The target is a type IV toxin-antitoxin system AbiEi family antitoxin domain-containing protein from Eggerthellaceae.

Target sequence: MTYYDDIFEVASDNFGLITTAQARELGIAKEELSKLQARGKLKRIGHGVYRIKHHVPSALDVYADAVALVGPEAYVFGHSVLTMLNLASVNPDTIAIGTPKRVRKSLPAHIEAVQRPSGDATTIYEGIPSMTVADAVLFCRGRIMPDRLGEALHDAAEQGLVTNRDFNEIAKELA

Starting minibinder sequence: MSEAEEDRRLRRVYLMRALERAVRRGGGADALDRVSPEHVEEVLAENADDPAFISRVRSLLRRLQ

Computed backbone of the complex, before any changes:
Amino acid sequence: MTYYDDIFEVASDNFGLITTAQARELGIAKEELSKLQARGKLKRIGHGVYRIKHHVPSALDVYADAVALVGPEAYVFGHSVLTMLNLASVNPDTIAIGTPKRVRKSLPAHIEAVQRPSGDATTIYEGIPSMTVADAVLFCRGRIMPDRLGEALHDAAEQGLVTNRDFNEIAKELA
Amino acid sequence: MSEAEEDRRLRRVYLMRALERAVRRGGGADALDRVSPEHVEEVLAENADDPAFISRVRSLLRRLQ
Repeated sequence: MTYYDDIFEVASDNFGLITTAQARELGIAKEELSKLQARGKLKRIGHGVYRIKHHVPSALDVYADAVALVGPEAYVFGHSVLTMLNLASVNPDTIAIGTPKRVRKSLPAHIEAVQRPSGDATTIYEGIPSMTVADAVLFCRGRIMPDRLGEALHDAAEQGLVTNRDFNEIAKELA
Repeated sequence: MSEAEEDRRLRRVYLMRALERAVRRGGGADALDRVSPEHVEEVLAENADDPAFISRVRSLLRRLQ
């Protein structure tokens, strides 16, 4: 059993990602991650975040990367929820990530971390922590045209991403 | 086991996990976006001498259509 085998088991179901915190939980020091990177077994994504060499790129990688870089309580936020799920054709310069923690680390320029209250409702979409679609639609009022938000809400309902109750309540608020 | 053989094994394991996950989600165009068709063909070609593996992969792919 090698350190890479342990990392592969964790990372293969998480977009190929392993953080230094996750490695520490496995008993793997960050110096071992550096050695694996030097041998080409890992690719460094950013501070404390690595990807296994066996990972096959996916469209969601940029969102998984952003969450991992911001921190363990981070989630996709605001308009980025709608873009991630192909519910709205929004062209943002950044990926918005919410977190209850103060972010002191340097982040890549395309990642915008926003401190949010503790206890905001979150969920998991496609393995990625996220603000709910219902809350994201409401958050985007005044930022996206109402007709575009209505279409996003309708498409979300068809995909089962919002309940019928939430659909009806949100549709009233968009009107 | 050589490094190359271990790498090929892990590529098989990774692909199978990705396909099984896609099938559990119900398939469709979105599921195929997460499983690179080019990567699938590469792994199949690397394992042309393993008919059981090829059959399993193709069975999963049919369920995604």

Every structure here is a model of the binder with its target, and every binding outcome is predicted from those models rather than measured.

## Variant 1: Threonine at position 21

What does p.Arg21Thr, in the binder's first helix, do to the starting design?

Result: Computed binding goes down. Arg21 forms a salt bridge with the target's Asp13 and a hydrogen bond to the backbone of its Ser12. Threonine is uncharged and probably too short to do either job, though the variant cannot be placed reliably on the target. The starting design remains the baseline.

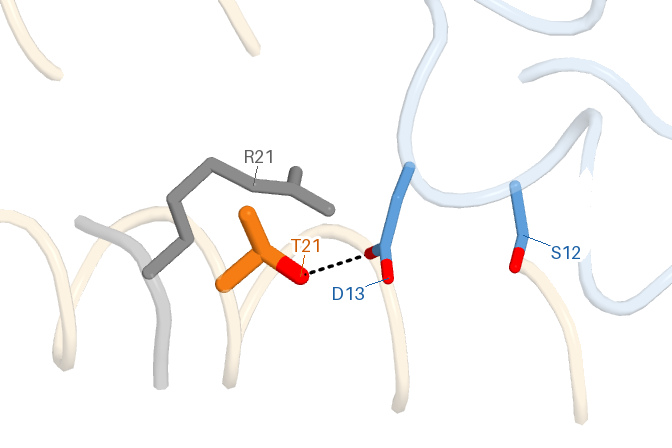
The p.Arg21Thr mutation beside target Ser12 and Asp13, with the old side chain in gray, the new one in orange and target residues in blue. In every panel, a dashed line is a polar contact in that particular model; the description keeps to bonds found in a majority of the models.

## Variant 2: Positions 13 and 25

How does the first helix take p.Val13Ile/p.Arg25Asn?

Result: Computed binding holds about level, and the baseline stays. Isoleucine rests against the target's Phe8 just as valine does, a conservative exchange of branched hydrophobic side chains. Asn25 gives up the arginine's contact with target Glu126, which suggests that this contact contributes little here.

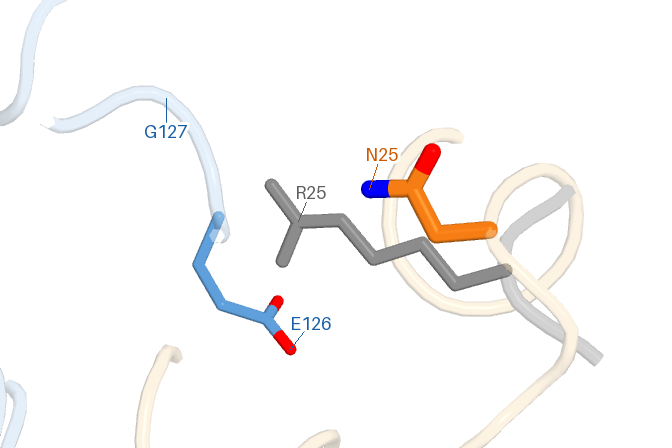
The p.Arg25Asn mutation near target Glu126 and Gly127.

## Variant 3: Both ends of the first helix

What happens when p.Glu3Asp/p.Arg25Ser shortens a side chain at each end of that helix?

Result: There is little change in computed binding, and neither mutation is kept. Asp3 retains the negative charge but loses the salt bridge to target Lys41, while Ser25 lets go of target Glu126. Both interactions appear dispensable in this design.

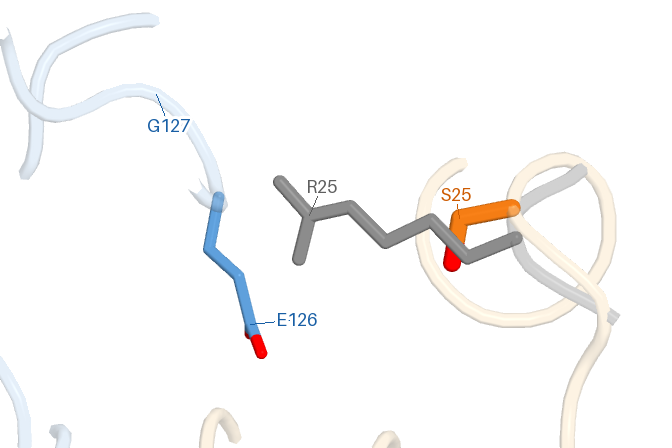
The p.Arg25Ser mutation with target Glu126 and Gly127.

## Variant 4: Positions 10 and 34

What comes of p.Leu10Ala/p.Arg34Glu, which alters the first helix and the loop after it?

Result: Computed binding falls, so the baseline stands. Leu10 sits among the rings of target Tyr4, Phe8 and His54, while Arg34 lies against target Leu60 and forms a salt bridge with Glu126. Alanine may leave a gap among the rings, and glutamate may repel Glu126. With no trustworthy model of the new complex, either or both could be responsible.

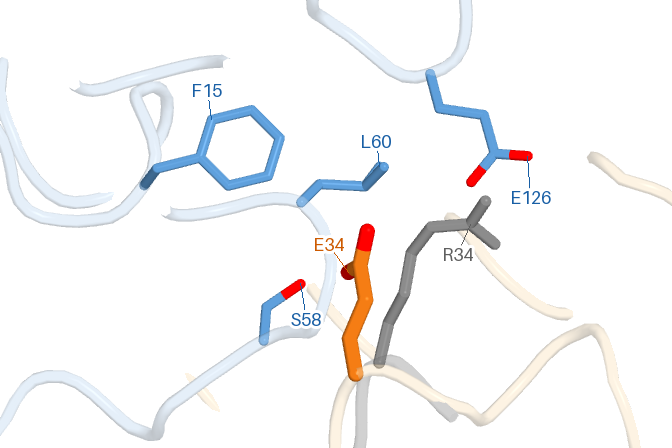
The p.Arg34Glu mutation among target Phe15, Ser58, Leu60 and Glu126.

## Variant 5: Positions 10 and 17

How does the binder fare with p.Leu10Ile/p.Arg17Tyr in its first helix?

Result: The pair lowers computed binding and is dropped. Arg17 makes a salt bridge with target Glu9 and a hydrogen bond to Ser12, and tyrosine cannot supply its charge. Isoleucine branches closer to the backbone than leucine, so it may fit less well against target Tyr4, Phe8 and His54. Both explanations are tentative, since the variant's placement is uncertain.

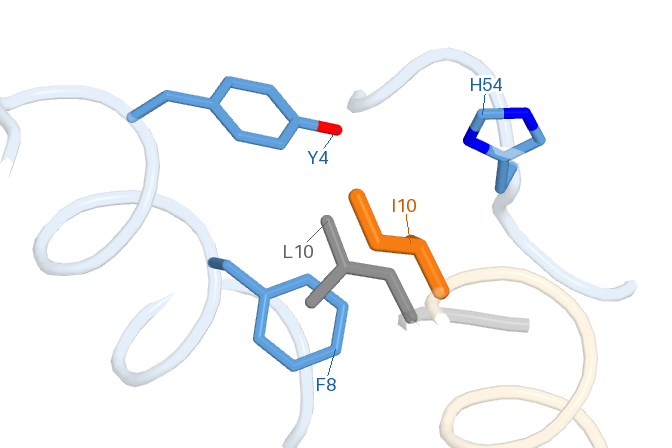
The p.Leu10Ile mutation beside target Tyr4, Phe8 and His54.

## Variant 6: Replacing charges in the loop

What is the effect of p.Asp30His/p.Arg34Val?

Result: Computed binding goes up, making this the new baseline. Asp30 has no lasting contact with the target, whereas His30 hydrogen bonds to target Gln159. Val34 trades the arginine's contacts with target Leu60 and Glu126, salt bridge included, for a nonpolar contact with Phe15. Either change could account for the gain.

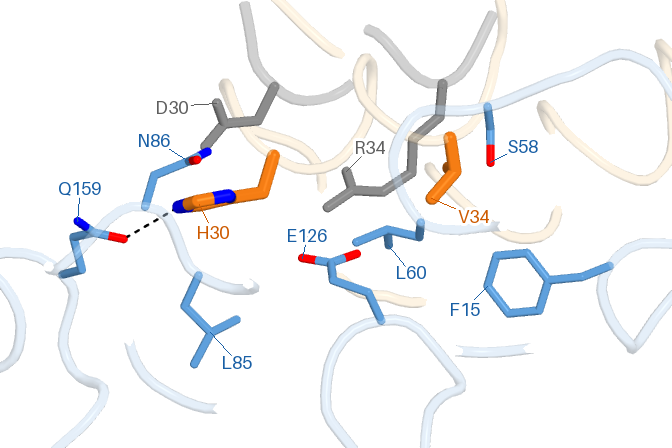
The p.Asp30His/p.Arg34Val pair with nearby target residues, including Phe15, Leu60, Glu126 and Gln159.

## Variant 7: Alanines in the loop

What if p.His30Ala/p.Val34Ala trims both of those side chains to a methyl group?

Result: Computed binding rises, and both alanines enter the baseline. Ala30 loses the hydrogen bond to target Gln159 but nestles against the hydrophobic Phe15 and Leu60. Ala34 leaves target Phe15 and only grazes Val56.

Hydrogen bonds also appear elsewhere, from binder Tyr14 to the backbone of target Val56, from the backbone of binder Ala29 to target Glu126, and from binder Asp33 to target Ser58. Smaller side chains may let the loop settle differently, but neither alanine can be credited alone.

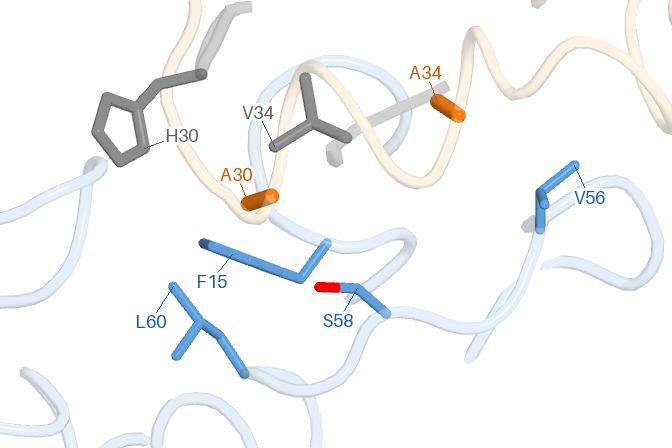
The p.His30Ala/p.Val34Ala pair near target Phe15, Val56, Ser58 and Leu60, with the old binder overlaid on the new pose.

## Variant 8: Positions 28 and 29

How does the loop respond to the larger side chains of p.Gly28Lys/p.Ala29Leu?

Result: Computed binding drops sharply, and the variant is set aside. Gly28 brushes target Glu126, and Lys28 makes similarly faint contact with Gln159. Leu29 lies against target Glu126 and Leu161, replacing the alanine's backbone hydrogen bond to Glu126.

The binder also shifts. Its Ala18 and Arg25 gain contacts with target Val56 and Glu126, but its Val13 leaves target Phe8 and its Tyr14 loses hold of target His55. Added bulk, or the loss of glycine's flexibility, may be unseating the first helix.

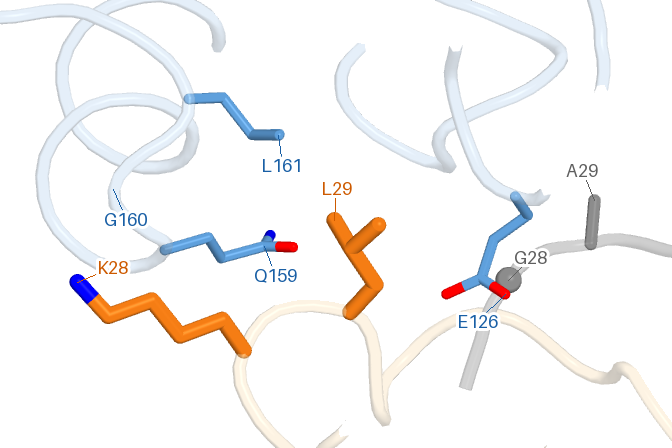
The p.Gly28Lys/p.Ala29Leu pair near target Glu126, Gln159, Gly160 and Leu161, with the old binder overlaid on the new pose.

## Variant 9: Isoleucine at position 43

What does one extra carbon do in p.Val43Ile, on the binder's second helix?

Result: Computed binding climbs by a large margin, and Ile43 joins the baseline. Valine makes no consistent contact with the target, but isoleucine reaches its Val56, probably covering more of that hydrophobic side chain.

The binder repositions as well. Its Glu3 forms a salt bridge with target Lys53, and its Asp7 and Arg11 settle against target His54. Meanwhile, binder Leu10 leaves target Tyr4, and binder Tyr14 loses its hydrogen bonds to target His55 and the Val56 backbone. The benefit may come from this whole rearrangement.

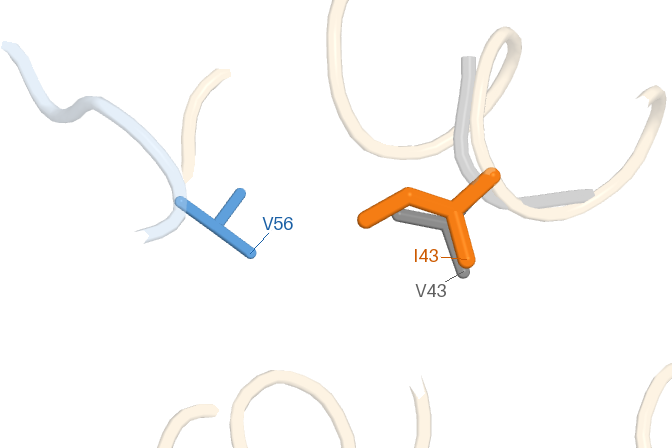
The p.Val43Ile mutation beside target Val56, with the old binder overlaid on the new pose.

## Variant 10: Valine at position 14

What follows from p.Tyr14Val, in the middle of the first helix?

Result: Computed binding goes down steeply, so tyrosine stays. Tyr14 touches target Phe8, Ser12, Ile52, His54, His55 and Val56, and hydrogen bonds to the backbone of Gly16. Valine no longer reaches Ser12 or Ile52 and has no hydroxyl to offer Gly16. This pocket seems to need a large ring with a polar tip.

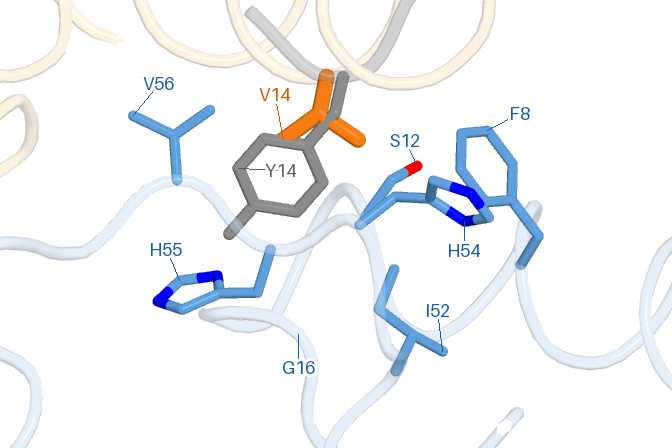
The p.Tyr14Val mutation among target Phe8, Ser12, Gly16, Ile52, His54, His55 and Val56.

## Variant 11: A pair of histidines

Where does p.Ala30His/p.Asp50His, with a mutation in each of two loops, leave the design?

Result: Computed binding is essentially unchanged, and the baseline is retained. Ala30, which now sits against target Glu126, gives way to a histidine that contacts target Leu85 and hydrogen bonds to its backbone and to Gln159. Binder Ala29 also gains contact with Gln159, but binder Asp33 loses its contact with target Ala59 and its hydrogen bond to Asn86. These gains and losses may cancel. Position 50 engages the target in neither form.

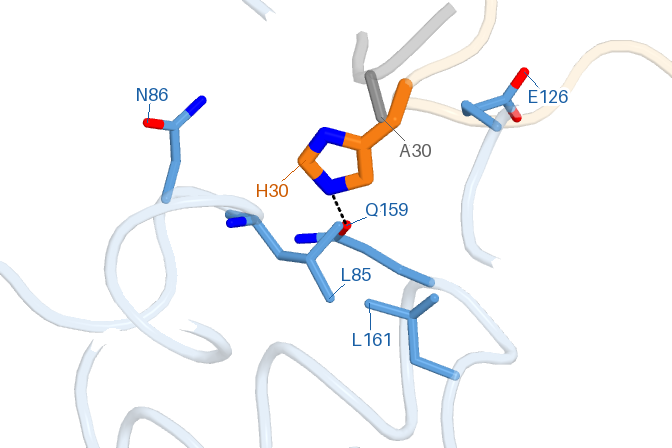
The p.Ala30His mutation near target Leu85, Asn86, Glu126, Gln159 and Leu161.

## Variant 12: Valine at position 34

What does p.Ala34Val do in the current loop?

Result: This mutation raises computed binding and is carried forward. Ala34 only skims target Ser58 and Leu60, whereas Val34 leans on Glu126 and makes a backbone hydrogen bond to Ser58. Binder Asp33 gains its own backbone hydrogen bond to Ser58, and binder Val35 meets target Val56, although binder Ala30 leaves Glu126.

Valine's branched side chain may steady the loop against the target. Alanine arrived here as half of a favorable pair, a reminder that such a pair need not hold the best residue at each position, especially once the binder has moved.

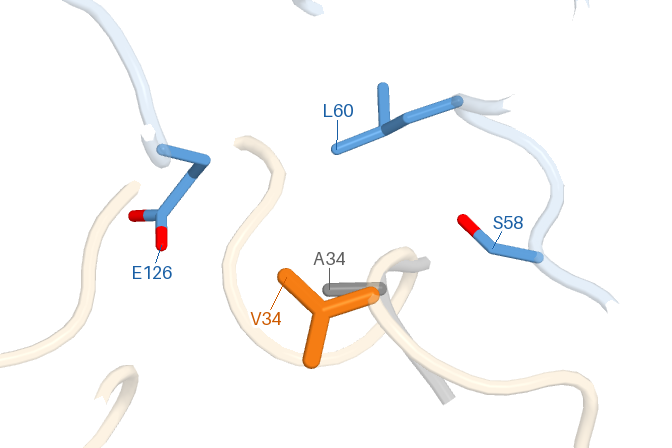
The p.Ala34Val mutation with target Ser58, Leu60 and Glu126.

## Variant 13: Charge at position 38

How does the charge reversal p.Glu38Arg play out on the second helix?

Result: Computed binding stays about where it was, and Glu38 remains. Neither side chain makes a persistent contact with the target, which probably explains why even the opposite charge is tolerated.

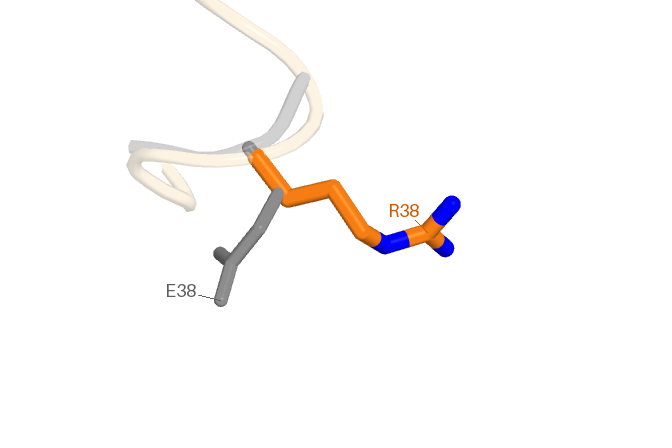
The p.Glu38Arg mutation, with no target residue close enough to be drawn.

## Variant 14: Leucine and tyrosine in the loop

What happens with p.Ala29Leu/p.Val34Tyr?

Result: Computed binding declines, leaving the baseline in place. Ala29 touches target Leu85 and Leu161, while leucine keeps Leu85 and exchanges Leu161 for Leu60 and Glu126. Tyr34 stays against target Glu126 and adds a hydrogen bond to it, but loses the backbone hydrogen bond to Ser58. The larger residues may disturb the loop's fit, though the contacts alone do not settle the cause.

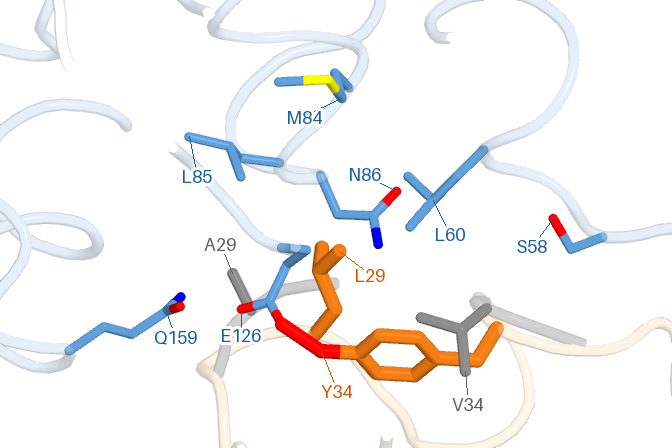
The p.Ala29Leu/p.Val34Tyr pair with surrounding target residues, including Ser58, Leu60, Leu85 and Glu126.

## Variant 15: Histidine at position 50

What does p.Asp50His do on its own?

Result: Computed binding is about the same, and the mutation is not adopted. This loop position has no stable partner on the target as either aspartate or histidine, in agreement with variant 11.

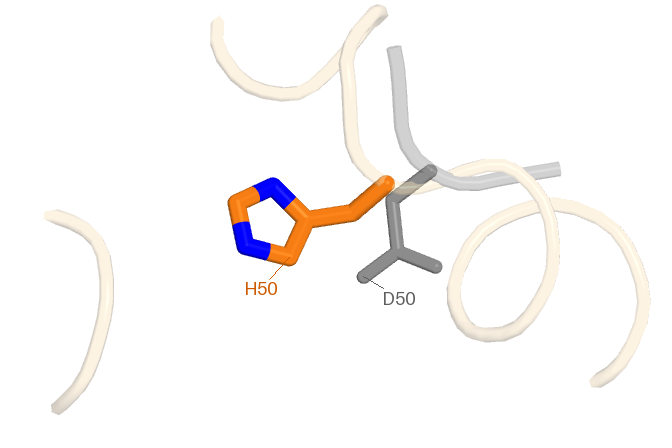
The p.Asp50His mutation, with no target residue near enough to show.

## Variant 16: Positions 7 and 29

How does the design respond to p.Asp7Gly/p.Ala29Glu?

Result: A large fall in computed binding rules out the pair. Asp7 forms a salt bridge with target Lys53 and both touches and hydrogen bonds to His54. Glycine keeps only a glancing contact with His54 and may also loosen the first helix.

In the loop, Glu29 leaves target Leu85 and Leu161 for Gln159, where it makes a backbone hydrogen bond. Binder Ala30 picks up Leu85, while binder Val34 loses target Glu126. A charge plausibly suits those leucines poorly, but the mutations' effects cannot be separated.

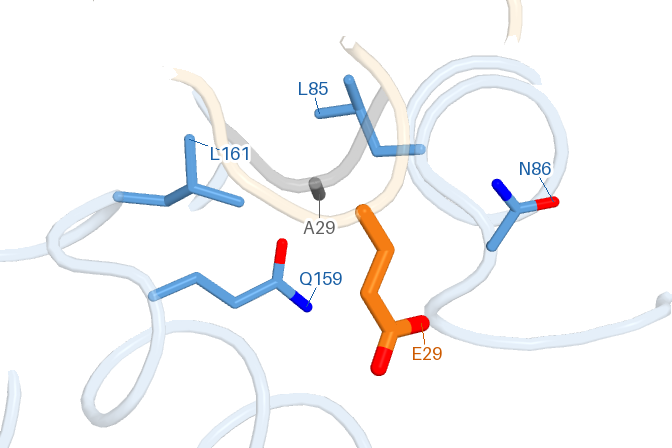
The p.Ala29Glu mutation near target Leu85, Asn86, Gln159 and Leu161.

## What the predictions favor

The best design is variant 12, which carries p.Asp30Ala/p.Arg34Val/p.Val43Ile relative to the start and has far higher computed binding.

Final sequence: MSEAEEDRRLRRVYLMRALERAVRRGGGAAALDVVSPEHVEEILAENADDPAFISRVRSLLRRLQ

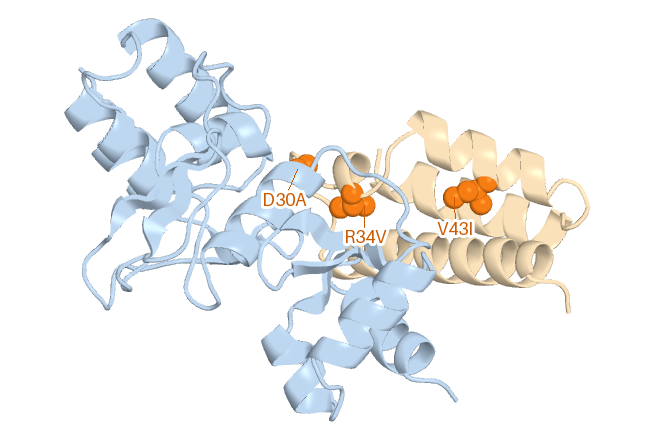
The whole final complex, with the target in pale blue, the binder in pale orange and side chains that differ from the start as orange spheres.

On the binder's first helix, the predictions favor tyrosine at position 14, filling the pocket around target Phe8, Ile52 and Val56. Beside it, hydrophobic Leu10 and Val13 cover Phe8. Complementary charges flank this core, with binder Asp7, Arg17 and Arg21 pairing with target Lys53, Glu9 and Asp13, respectively. Of those charges, only Arg21 is tested alone.

On the second helix, isoleucine is preferred at position 43, where it reaches target Val56. The connecting loop does best with compact nonpolar side chains: Ala29 against target Leu85 and Leu161, Ala30 against Leu60, and Val34 against Glu126. The loop's backbone supplies hydrogen bonds to the target stretch from Pro57 to Ala59.

Binder positions 3, 25, 38 and 50 tolerate the substitutions tried, as do 13 with isoleucine and 30 with histidine. The predictions argue most directly against shrinking Tyr14, Arg21 or Ile43, or Val34 in the final setting. Paired mutations add caution about replacing Asp7, Leu10 or Arg17, putting bulk or charge at positions 28 and 29, and placing glutamate or tyrosine at position 34.